The starting design is a 71-residue minibinder set against a class I SAM-dependent methyltransferase from Methanosarcinaceae. Nothing here has been tested in an assay: structures and changes in binding alike are computed.

Target sequence: MRQYPRWYYDEFKQSGIDYTNIDEVKTYDLRMQNLRDIKNESERIRELIKIKRSDVVLEIGTGTGELALNISAHCKQVIAIDVSKMMINFARSKAESQNKTNIQFYNAGFLTYENHDELFDVIVTQLALHHLPDYWKMIALRRIYGMLKEEGKFYLHDVVFPSSIQNYDSYFAKIITDLKKIYWR

Starting design: VRFDDDDDVVAFLELLLEADDDDDDDRERVADLDVLFIDDDGRVQVFRARVIVRFRPDNFPDIEIILTRPR

Computed backbone of the complex, before any changes:
């Protein structure tokens, strides 16, 4: 593991469910499979990004690997990373049990993955970026830019907490304004 | 407020899935913009961004952002 200065955000310290028990990870995986329509999520990403069979894809925040496994059927290779070692171990075992040969799993995150000059056609993240403070979201974006090929695409999907604003046009304008404050320039 | 663990994310997803309005495409809003930033070499770089916000009755909206690294 590469050493980082003390001021570098430690994305491995995310709190939550204790995933030191494999049965808890399996239960979580089954619950998420019941809640999410992975085929629909994969189809949405492929529609928006136009993923090609020749593409090399990075998924950041893969969890138990269900989306990465689905996407791997439609591209050349998937690299899937997560800051949870237990999640990565579970996802890797699941992929091996399905005889998947074009997907690799690593214990890393937005701020710590080392691509060793490998560039990606597509980078995907769902429901993971919100864990970073705003300054570190900007650092993550710079790292993602450096890992993308020219014309490469980064797909981000997350939830937005509601505000008191109930008019869709006004709320959308606020979201765009907030994004410009963080990423504008 | 941000999510601090996966249980918070699951509870939020369960709330979204209980909504029964799945046919309203006019509840999307789309904007195209450029995101400028300075790279490690001090050069200005650009992502082309497409931002999609999907609103649903009685549910949290979600956001999809597609960033393209231009030539």
């Amino acid at each position: 593991m590469r050493q980082y200065p003390r001021w570098y955000y430690d994305e491995f310290k995310q709190s939550g469910i204790d995933y030191t028990n494999i049965d808890e990870v399996k239960t979580y995986d089954l619950r998420m499979q019941n809640l999410r329509d992975i085929k629909n999520e994969s189809e949405r990403i492929r529609e928006l990004i136009k993923i090609k069979r020749s593409d090399v894809v990075l998924e950041i925040g893969t969890g138990t690997g269900e989306l990465a496994l689905n996407i791997s059927a439609h591209c050349k290779q998937v690299i899937a990373i997560d800051v949870s070692k237990m999640m990565i171990n579970f996802a890797r075992s699941k992929a091996e049990s399905q005889n998947k040969t074009n997907i690799q799993f690593y214990n890393a995150g937005f701020l710590t993955y080392e691509n060793h000059d490998e560039l990606f056609d597509v980078i995907v993240t769902q429901l993971a970026l919100h864990h970073l403070p705003d300054y570190w979201k900007m650092i993550a974006l710079r790292r993602i830019y450096g890992m993308l090929k020219e014309e490469g695409k980064f797909y981000l999907h997350d939830v937005v907490f509601p505000s008191s604003i109930q008019n869709y046009d006004s709320y959308f304008a606020k979201i765009i304004t907030d994004l410009k404050k963080i990423y504008w320039r | 407020v941000r999510f601090d663990d996966d249980d918070d994310v699951v509870a939020f997803l369960e709330l979204l899935l209980e909504a029964d309005d799945d046919d309203d495409d006019d509840r999307e809003r789309v904007a195209d913009l450029d995101v400028l930033f300075i790279d490690d070499d001090g050069r200005v770089q650009v992502f082309r961004a497409r931002v999609i916000v999907r609103f649903r009755p009685d549910n949290f909206p979600d956001i999809e952002i597609i960033l393209t690294r231009p030539r």

The binder has one helix and three strands. Its third strand pairs, backbone to backbone, with the target from Glu151 to Val160. The other two cover the target's helices around Tyr145 and Phe172, while the binder's helix lies against target Tyr28, Met32 and Leu35. Each mutant is built on, and compared with, the best design so far, called the reference. Mutated residues are always the binder's.

Mutation p.Leu13Tyr replaces a helix leucine that rests against target Met32 and Leu127. Predicted target binding is enhanced, and this mutant becomes the reference. The tyrosine keeps both partners and also reaches target Arg36. Its longer ring probably fills the site more fully, with a polar tip that suits an arginine neighbour.

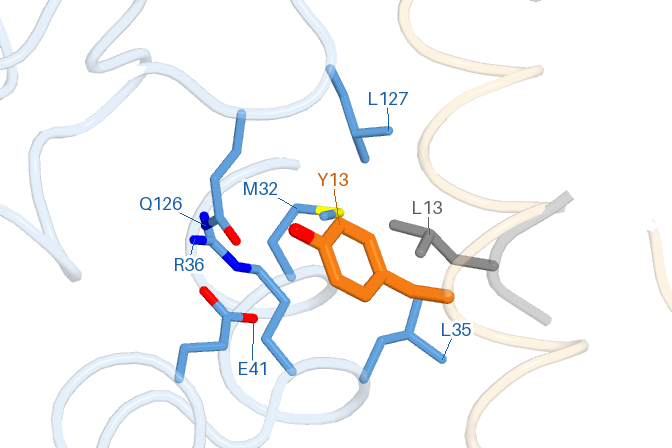
The p.Leu13Tyr site, with the old side chain gray, the new one orange and target residues, including Met32, Arg36 and Leu127, blue. Here and below, any dashes link polar atoms that lie close in one sampled model; the text goes by what most predictions agree on, which may be fewer bonds.

Mutation p.Asp6Ala trims a helix aspartate lying against target Ile17 and Tyr28. Predicted affinity is maintained, and the reference stays. Alanine retains only the Tyr28 contact, which suggests that the carboxylate contributes little.

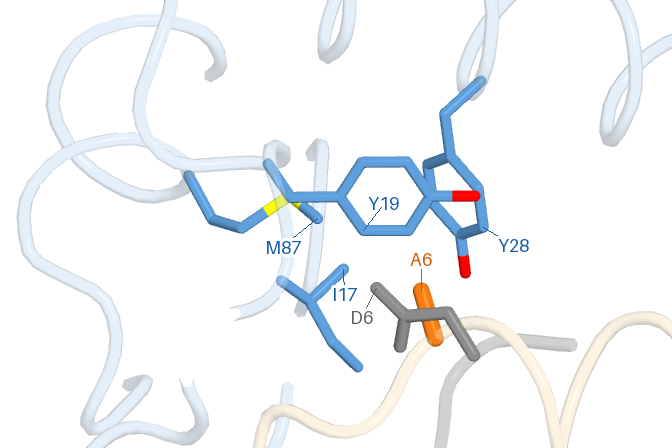
Close-up of p.Asp6Ala with target Ile17, Tyr19 and Tyr28.

Mutations p.Tyr13Arg and p.Glu64His come together. Tyr13 touches target Met32, Arg36 and Leu127; Glu64, in the third strand, forms a salt bridge with target Arg44, hydrogen-bonds to Tyr155 and touches His157. With both included, the binder is expected to underperform the reference. The pose shifts and Arg13 finds no stable partner, while His64 keeps Tyr155 and His157 but loses the salt bridge. Either a positive charge near target Arg36 or the missing ion pair could be responsible.

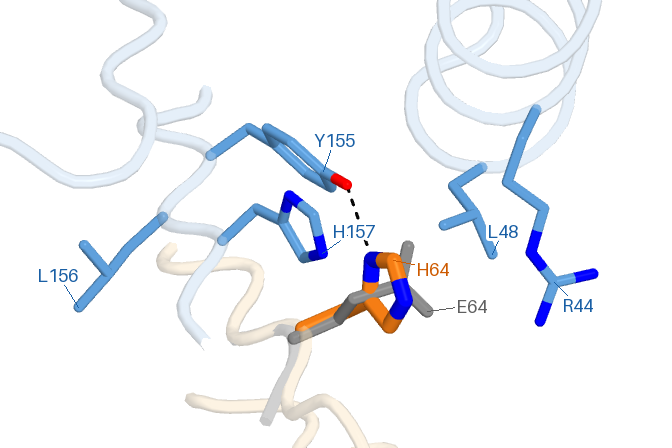
Close-up of p.Glu64His with target Arg44, Tyr155 and His157.

Mutation p.Arg69Lys alters the end of the third strand, where the arginine lies along target Tyr145 and Leu148, hydrogen-bonds to their backbone, and pairs through its own backbone with Glu151 and Gly152. Modelled binding is preserved, with no change of reference. Lysine keeps all of this and touches target Glu150, while target Glu151 switches its salt bridge from binder Arg48 to Arg71. Either long, positive side chain seems able to serve here.

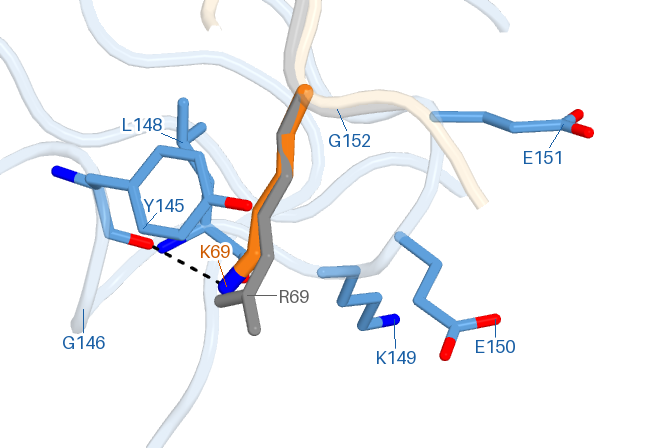
Close-up of p.Arg69Lys with target Tyr145, Leu148, Glu151 and Gly152.

Mutations p.Leu33Asn and p.Arg69Leu replace a first-strand leucine that only grazes target Lys180 and the arginine bonded to the backbone of target Tyr145 and Leu148. Predicted affinity is far worse. The binder can no longer be placed reliably, so there are no new contacts to interpret. Leucine cannot donate the side-chain hydrogen bonds that arginine and lysine supply, but asparagine might also unsettle the first strand, and the two effects cannot be separated.

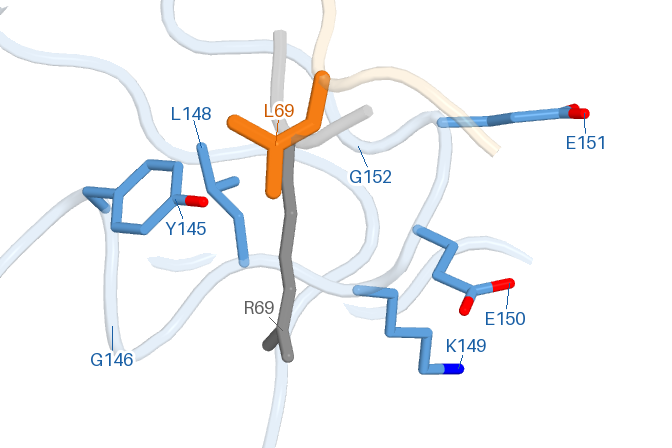
Close-up of p.Arg69Leu with target Tyr145, Leu148 and Glu150.

Mutations p.Arg2Leu and p.Asp4Phe lie in the N-terminal loop, where Arg2 has no lasting target contact and Asp4 just brushes target His131. With this pair, the binder is predicted to track the reference closely, and neither is kept. Leu2 meets target Val160, while Phe4 lies against target Val159 and Phe161 and makes a backbone hydrogen bond to His130. Ordering a mobile tail may cost as much as these contacts return.

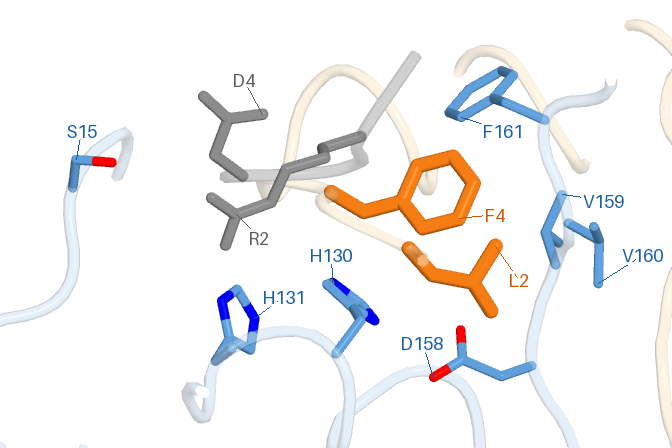
Close-up of p.Arg2Leu and p.Asp4Phe with target His130, Val159, Val160 and Phe161.

Mutation p.Phe3Tyr adds a hydroxyl to a loop residue that, in the reference, only skims target His130 and His131. Computed binding is preserved, and the reference stands. The tyrosine settles on no target partner, but there was probably little to lose.

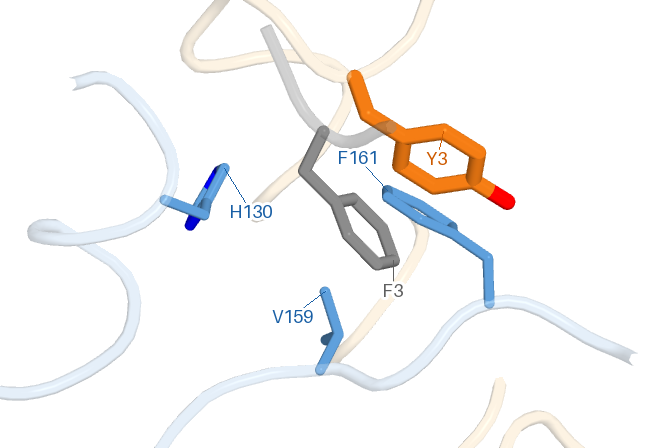
Close-up of p.Phe3Tyr with target His130, Val159 and Phe161.

Mutations p.Asp40Gln and p.Ile66Val change a loop aspartate salt-bridged to target Arg142 and a third-strand isoleucine touching target Leu48 and Ile49. Predicted affinity is maintained, so neither is carried forward. Gln40 loses hold of the target and Val66 reaches only Leu48. Both losses look affordable, although gains elsewhere, such as binder Tyr13 meeting target Glu41, may offset them.

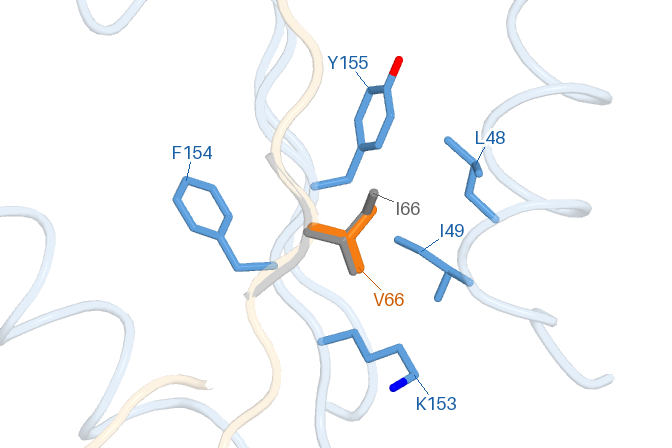
Close-up of p.Ile66Val with target Leu48, Ile49 and Tyr155.

Mutation p.Ile52Asp puts a charge in the second strand, where isoleucine makes light contact with target Arg44 and Leu48. With it, the binder is expected to fall far short of the reference. Asp52 has no steady partner and the pose moves: binder Arg29 loses its salt bridge to target Asp169, and both it and binder Ala31 leave target Phe172. So slight an original contact hardly explains this. Aspartate is a poor strand former and may disturb the binder's own sheet.

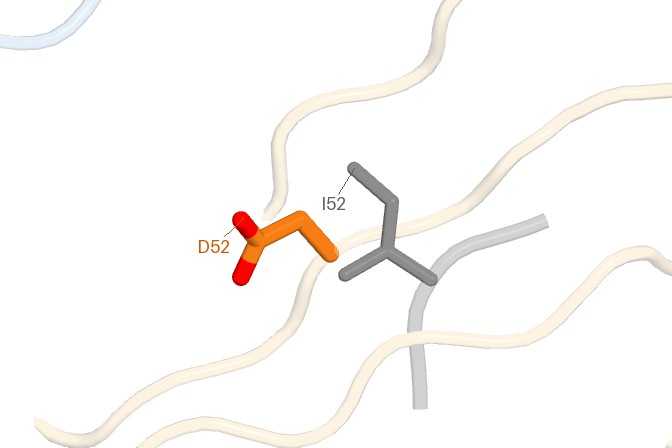
Close-up of p.Ile52Asp, with the old binder laid onto the new pose and no target residue near enough to draw.

Mutation p.Phe3Ile swaps the ring that skims target His130 and His131 for a branched aliphatic side chain. Modelled binding is preserved, and the reference keeps Phe3. Ile3 forms a backbone hydrogen bond with target Gly16 instead. The tail appears able to change partners with little consequence.

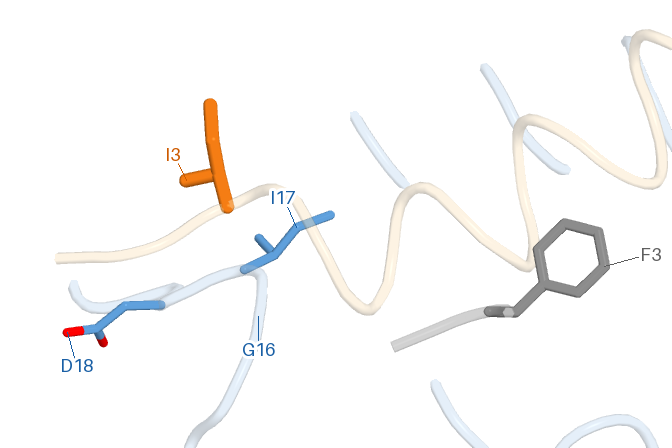
Close-up of p.Phe3Ile near target Gly16 and Ile17, with the old binder laid onto the new pose.

Mutations p.Phe60Gly and p.Pro61Ala sit at the start of the third strand. Phe60 leans on target Pro162, while Pro61 touches target Tyr171 and shares a backbone hydrogen bond with Val160. Predicted affinity is improved, and this mutant, which retains Tyr13, becomes the reference. Gly60 only brushes target Val160, Phe161 and Ile165, and Ala61 keeps just the backbone bond. Elsewhere a few contacts lapse, but binder Phe12, Leu33 and Phe55 gain target Phe161, Ile176 and Ile165, respectively. Removing bulk and proline's rigidity may let the binder seat better, though neither mutation can be credited alone.

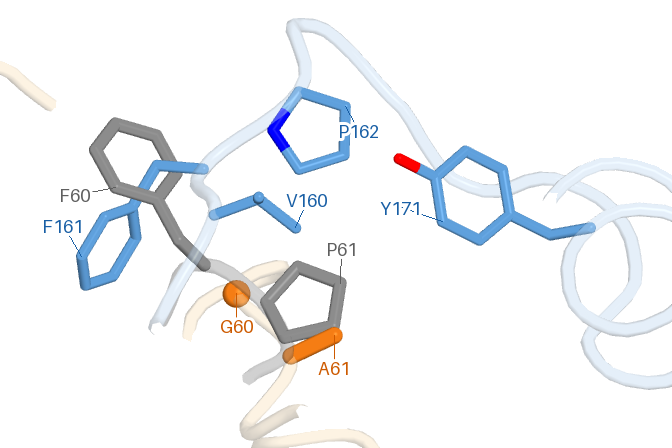
Close-up of p.Phe60Gly and p.Pro61Ala with target Val160, Phe161, Pro162 and Tyr171.

Mutations p.Arg29Glu and p.Ile52Leu affect the first two strands. Arg29 forms a salt bridge with target Asp169 and lies against Phe172; Ile52 touches target Leu48. With both included, the binder is predicted to underperform the reference. Glu29 turns to hydrogen-bond with target Tyr168, and Leu52 only grazes target Arg44 and Leu48. The pose shifts, costing the binder's helix contacts with target Tyr28, Arg31 and Val159. Repulsion from Asp169 is a plausible cause, but leucine also lacks isoleucine's strand-favoring β-branch.

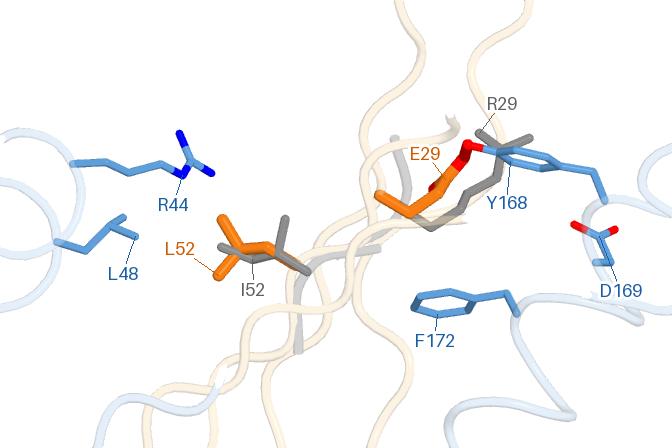
Close-up of p.Arg29Glu and p.Ile52Leu with target Leu48, Tyr168, Asp169 and Phe172.

Mutation p.Leu67Met changes a third-strand residue that meets target Phe154 through both backbone and side chain. Computed binding is preserved, and the reference is unchanged. Methionine keeps both interactions and extends to target Leu141. This hydrophobic site apparently accepts either shape.

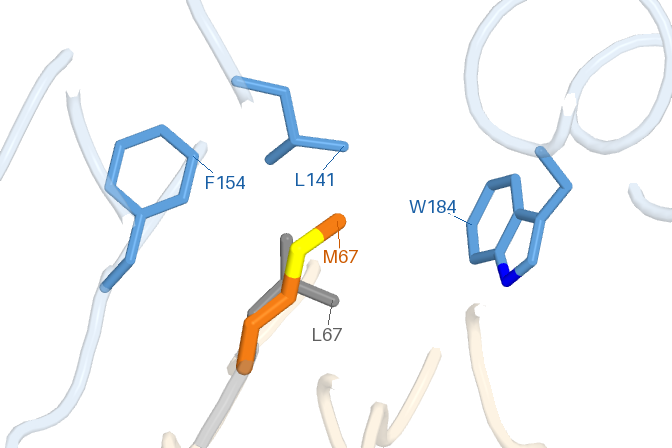
Close-up of p.Leu67Met with target Leu141, Phe154 and Trp184.

Mutations p.Leu67Met and p.Arg69Lys are next combined, replacing the leucine against target Phe154 and the arginine bonded to the backbone of target Tyr145 and Leu148. Predicted affinity is maintained, and the pair is not adopted. Met67 again adds target Leu141, and Lys69 reproduces the arginine's contacts. Each conserves the local chemistry, which likely explains why they are as neutral together as apart.

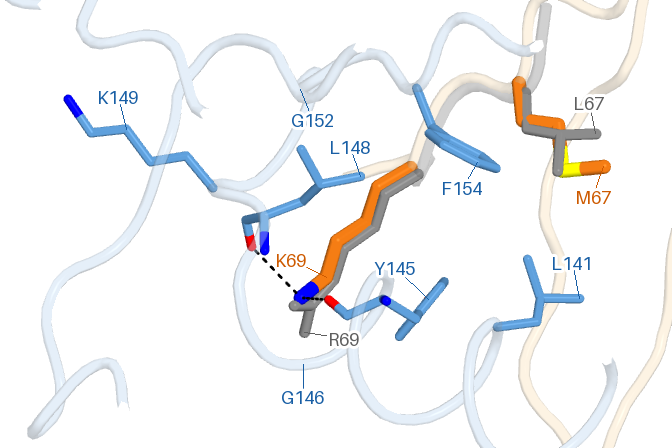
Close-up of p.Leu67Met and p.Arg69Lys with target Leu141, Tyr145, Leu148 and Phe154.

Mutation p.Asp7Asn removes the charge from a helix residue in marginal contact with target Ile17 and Arg31. With it, the binder is expected to stay level with the reference, which is retained. Asn7 has no stable partner, and binder Phe55 loses target Phe172. The charge here seems to matter little.

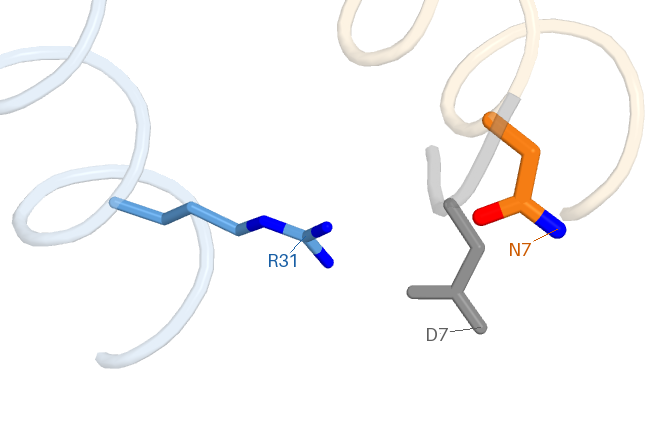
Close-up of p.Asp7Asn with target Arg31.

Mutations p.Ile63Val and p.Arg69Lys both fall in the third strand. Ile63 pairs with the backbone of target Asp158 and touches Val160 and Ile175, while Arg69 bonds to the backbone of target Tyr145 and Leu148. Modelled binding is preserved, and neither is kept. Val63 loses Ile175 and Lys69 loses its contact with target Glu150, but the hydrogen bonds survive. The smaller β-branched residue probably supports the strand pairing well enough.

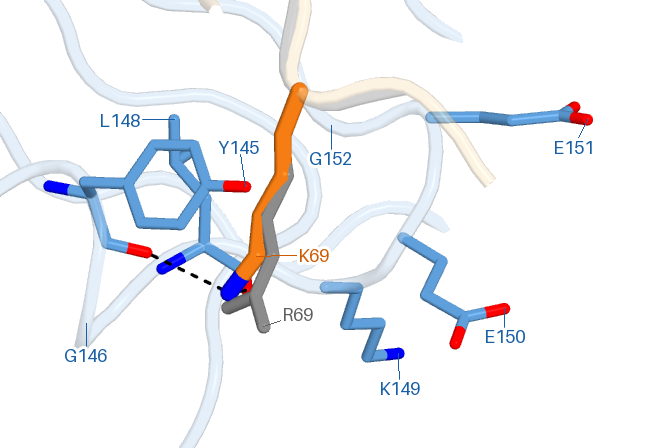
Close-up of p.Arg69Lys in the double mutant, with target Tyr145, Leu148 and Glu150.

Mutations p.Asp62Glu and p.Ile65Lys lie along the same strand. Asp62 hydrogen-bonds to target His157; Ile65 pairs with the backbone of target Leu156 and nestles against Leu156 and Leu179. Predicted affinity is far worse. Glu62 still bonds to His157, and Lys65 keeps Leu156 but loses Leu179. The pose shifts, and the binder's helix loses contacts with target Tyr28 and Arg31. A charge between two leucines is the likelier culprit, although it was not tried alone.

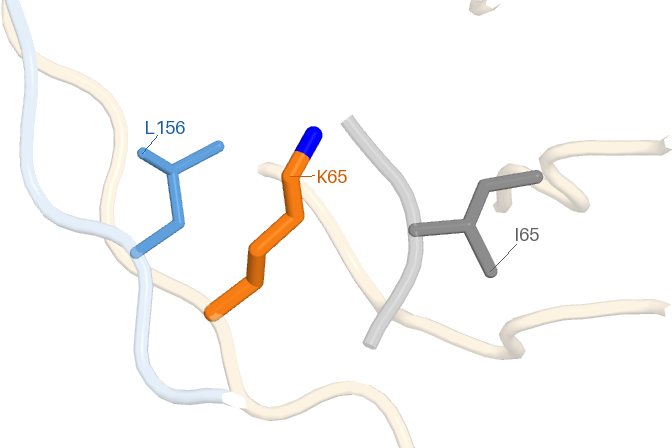
Close-up of p.Ile65Lys with target Leu156, the old binder laid onto the new pose.

Mutation p.Arg69Lys is tried singly on the reference carrying Gly60 and Ala61, where the arginine touches target Tyr145, Leu148 and Glu150 and pairs with Glu151 and Gly152. With lysine included, the binder is predicted to track the reference closely, so arginine stays. Only the Glu150 contact disappears, again suggesting that the two side chains are interchangeable here.

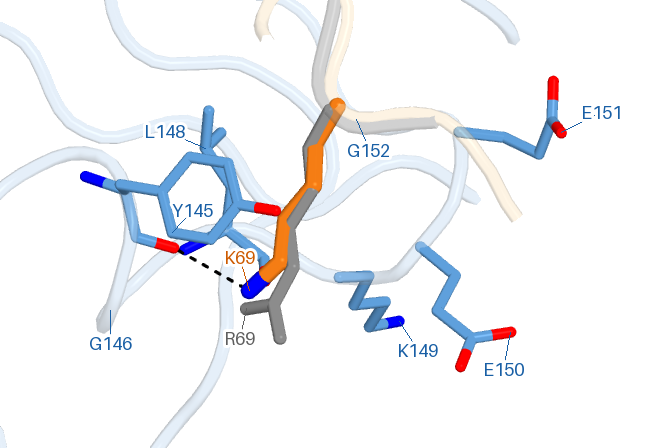
Close-up of p.Arg69Lys with target Tyr145, Leu148, Glu150, Glu151 and Gly152.

The best design overall carries p.Leu13Tyr, p.Phe60Gly and p.Pro61Ala. It is predicted to bind better than the starting design, and its interface is modelled with confidence.

Final design: VRFDDDDDVVAFYELLLEADDDDDDDRERVADLDVLFIDDDGRVQVFRARVIVRFRPDNGADIEIILTRPR

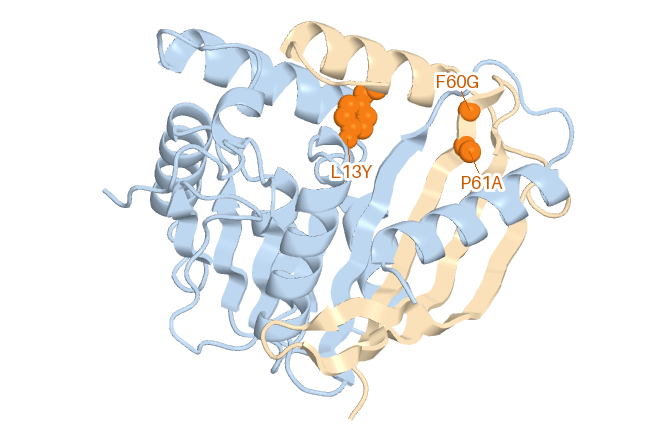
The whole final complex, with the target pale blue, the binder pale orange and the side chains that differ from the start as orange spheres.

For this target, the predictions favor a binder strand that extends the target's sheet, with binder positions 61, 63, 65, 67 and 69 paired to target Val160, Asp158, Leu156, Phe154 and Glu151/Gly152. Its inward-facing side chains are best kept hydrophobic: isoleucine or valine at 63, isoleucine at 65, and leucine or methionine at 67. Position 69 suits arginine or lysine, both able to hydrogen-bond to the target backbone, and the start of the strand does better with Gly60 and Ala61 together than with phenylalanine and proline.

On the binder's helix, the predictions favor tyrosine at 13, against target Met32, Arg36 and Leu127. They also support keeping Ile52, and more tentatively Arg29 opposite target Asp169 and Glu64 opposite target Arg44. Binder Phe37, Phe47, Val53 and Phe55 cover the patches around target Tyr145 and Phe172, but were never varied. Positions 2 to 4, 6, 7, 40 and 66 tolerate the changes tried without predicted gain.

The clearest thing to avoid is aspartate at binder position 52. Lysine at 65, leucine at 69, asparagine at 33, glutamate at 29, arginine at 13 and histidine at 64 also look risky, though each appears only in a double mutant with weaker predicted binding.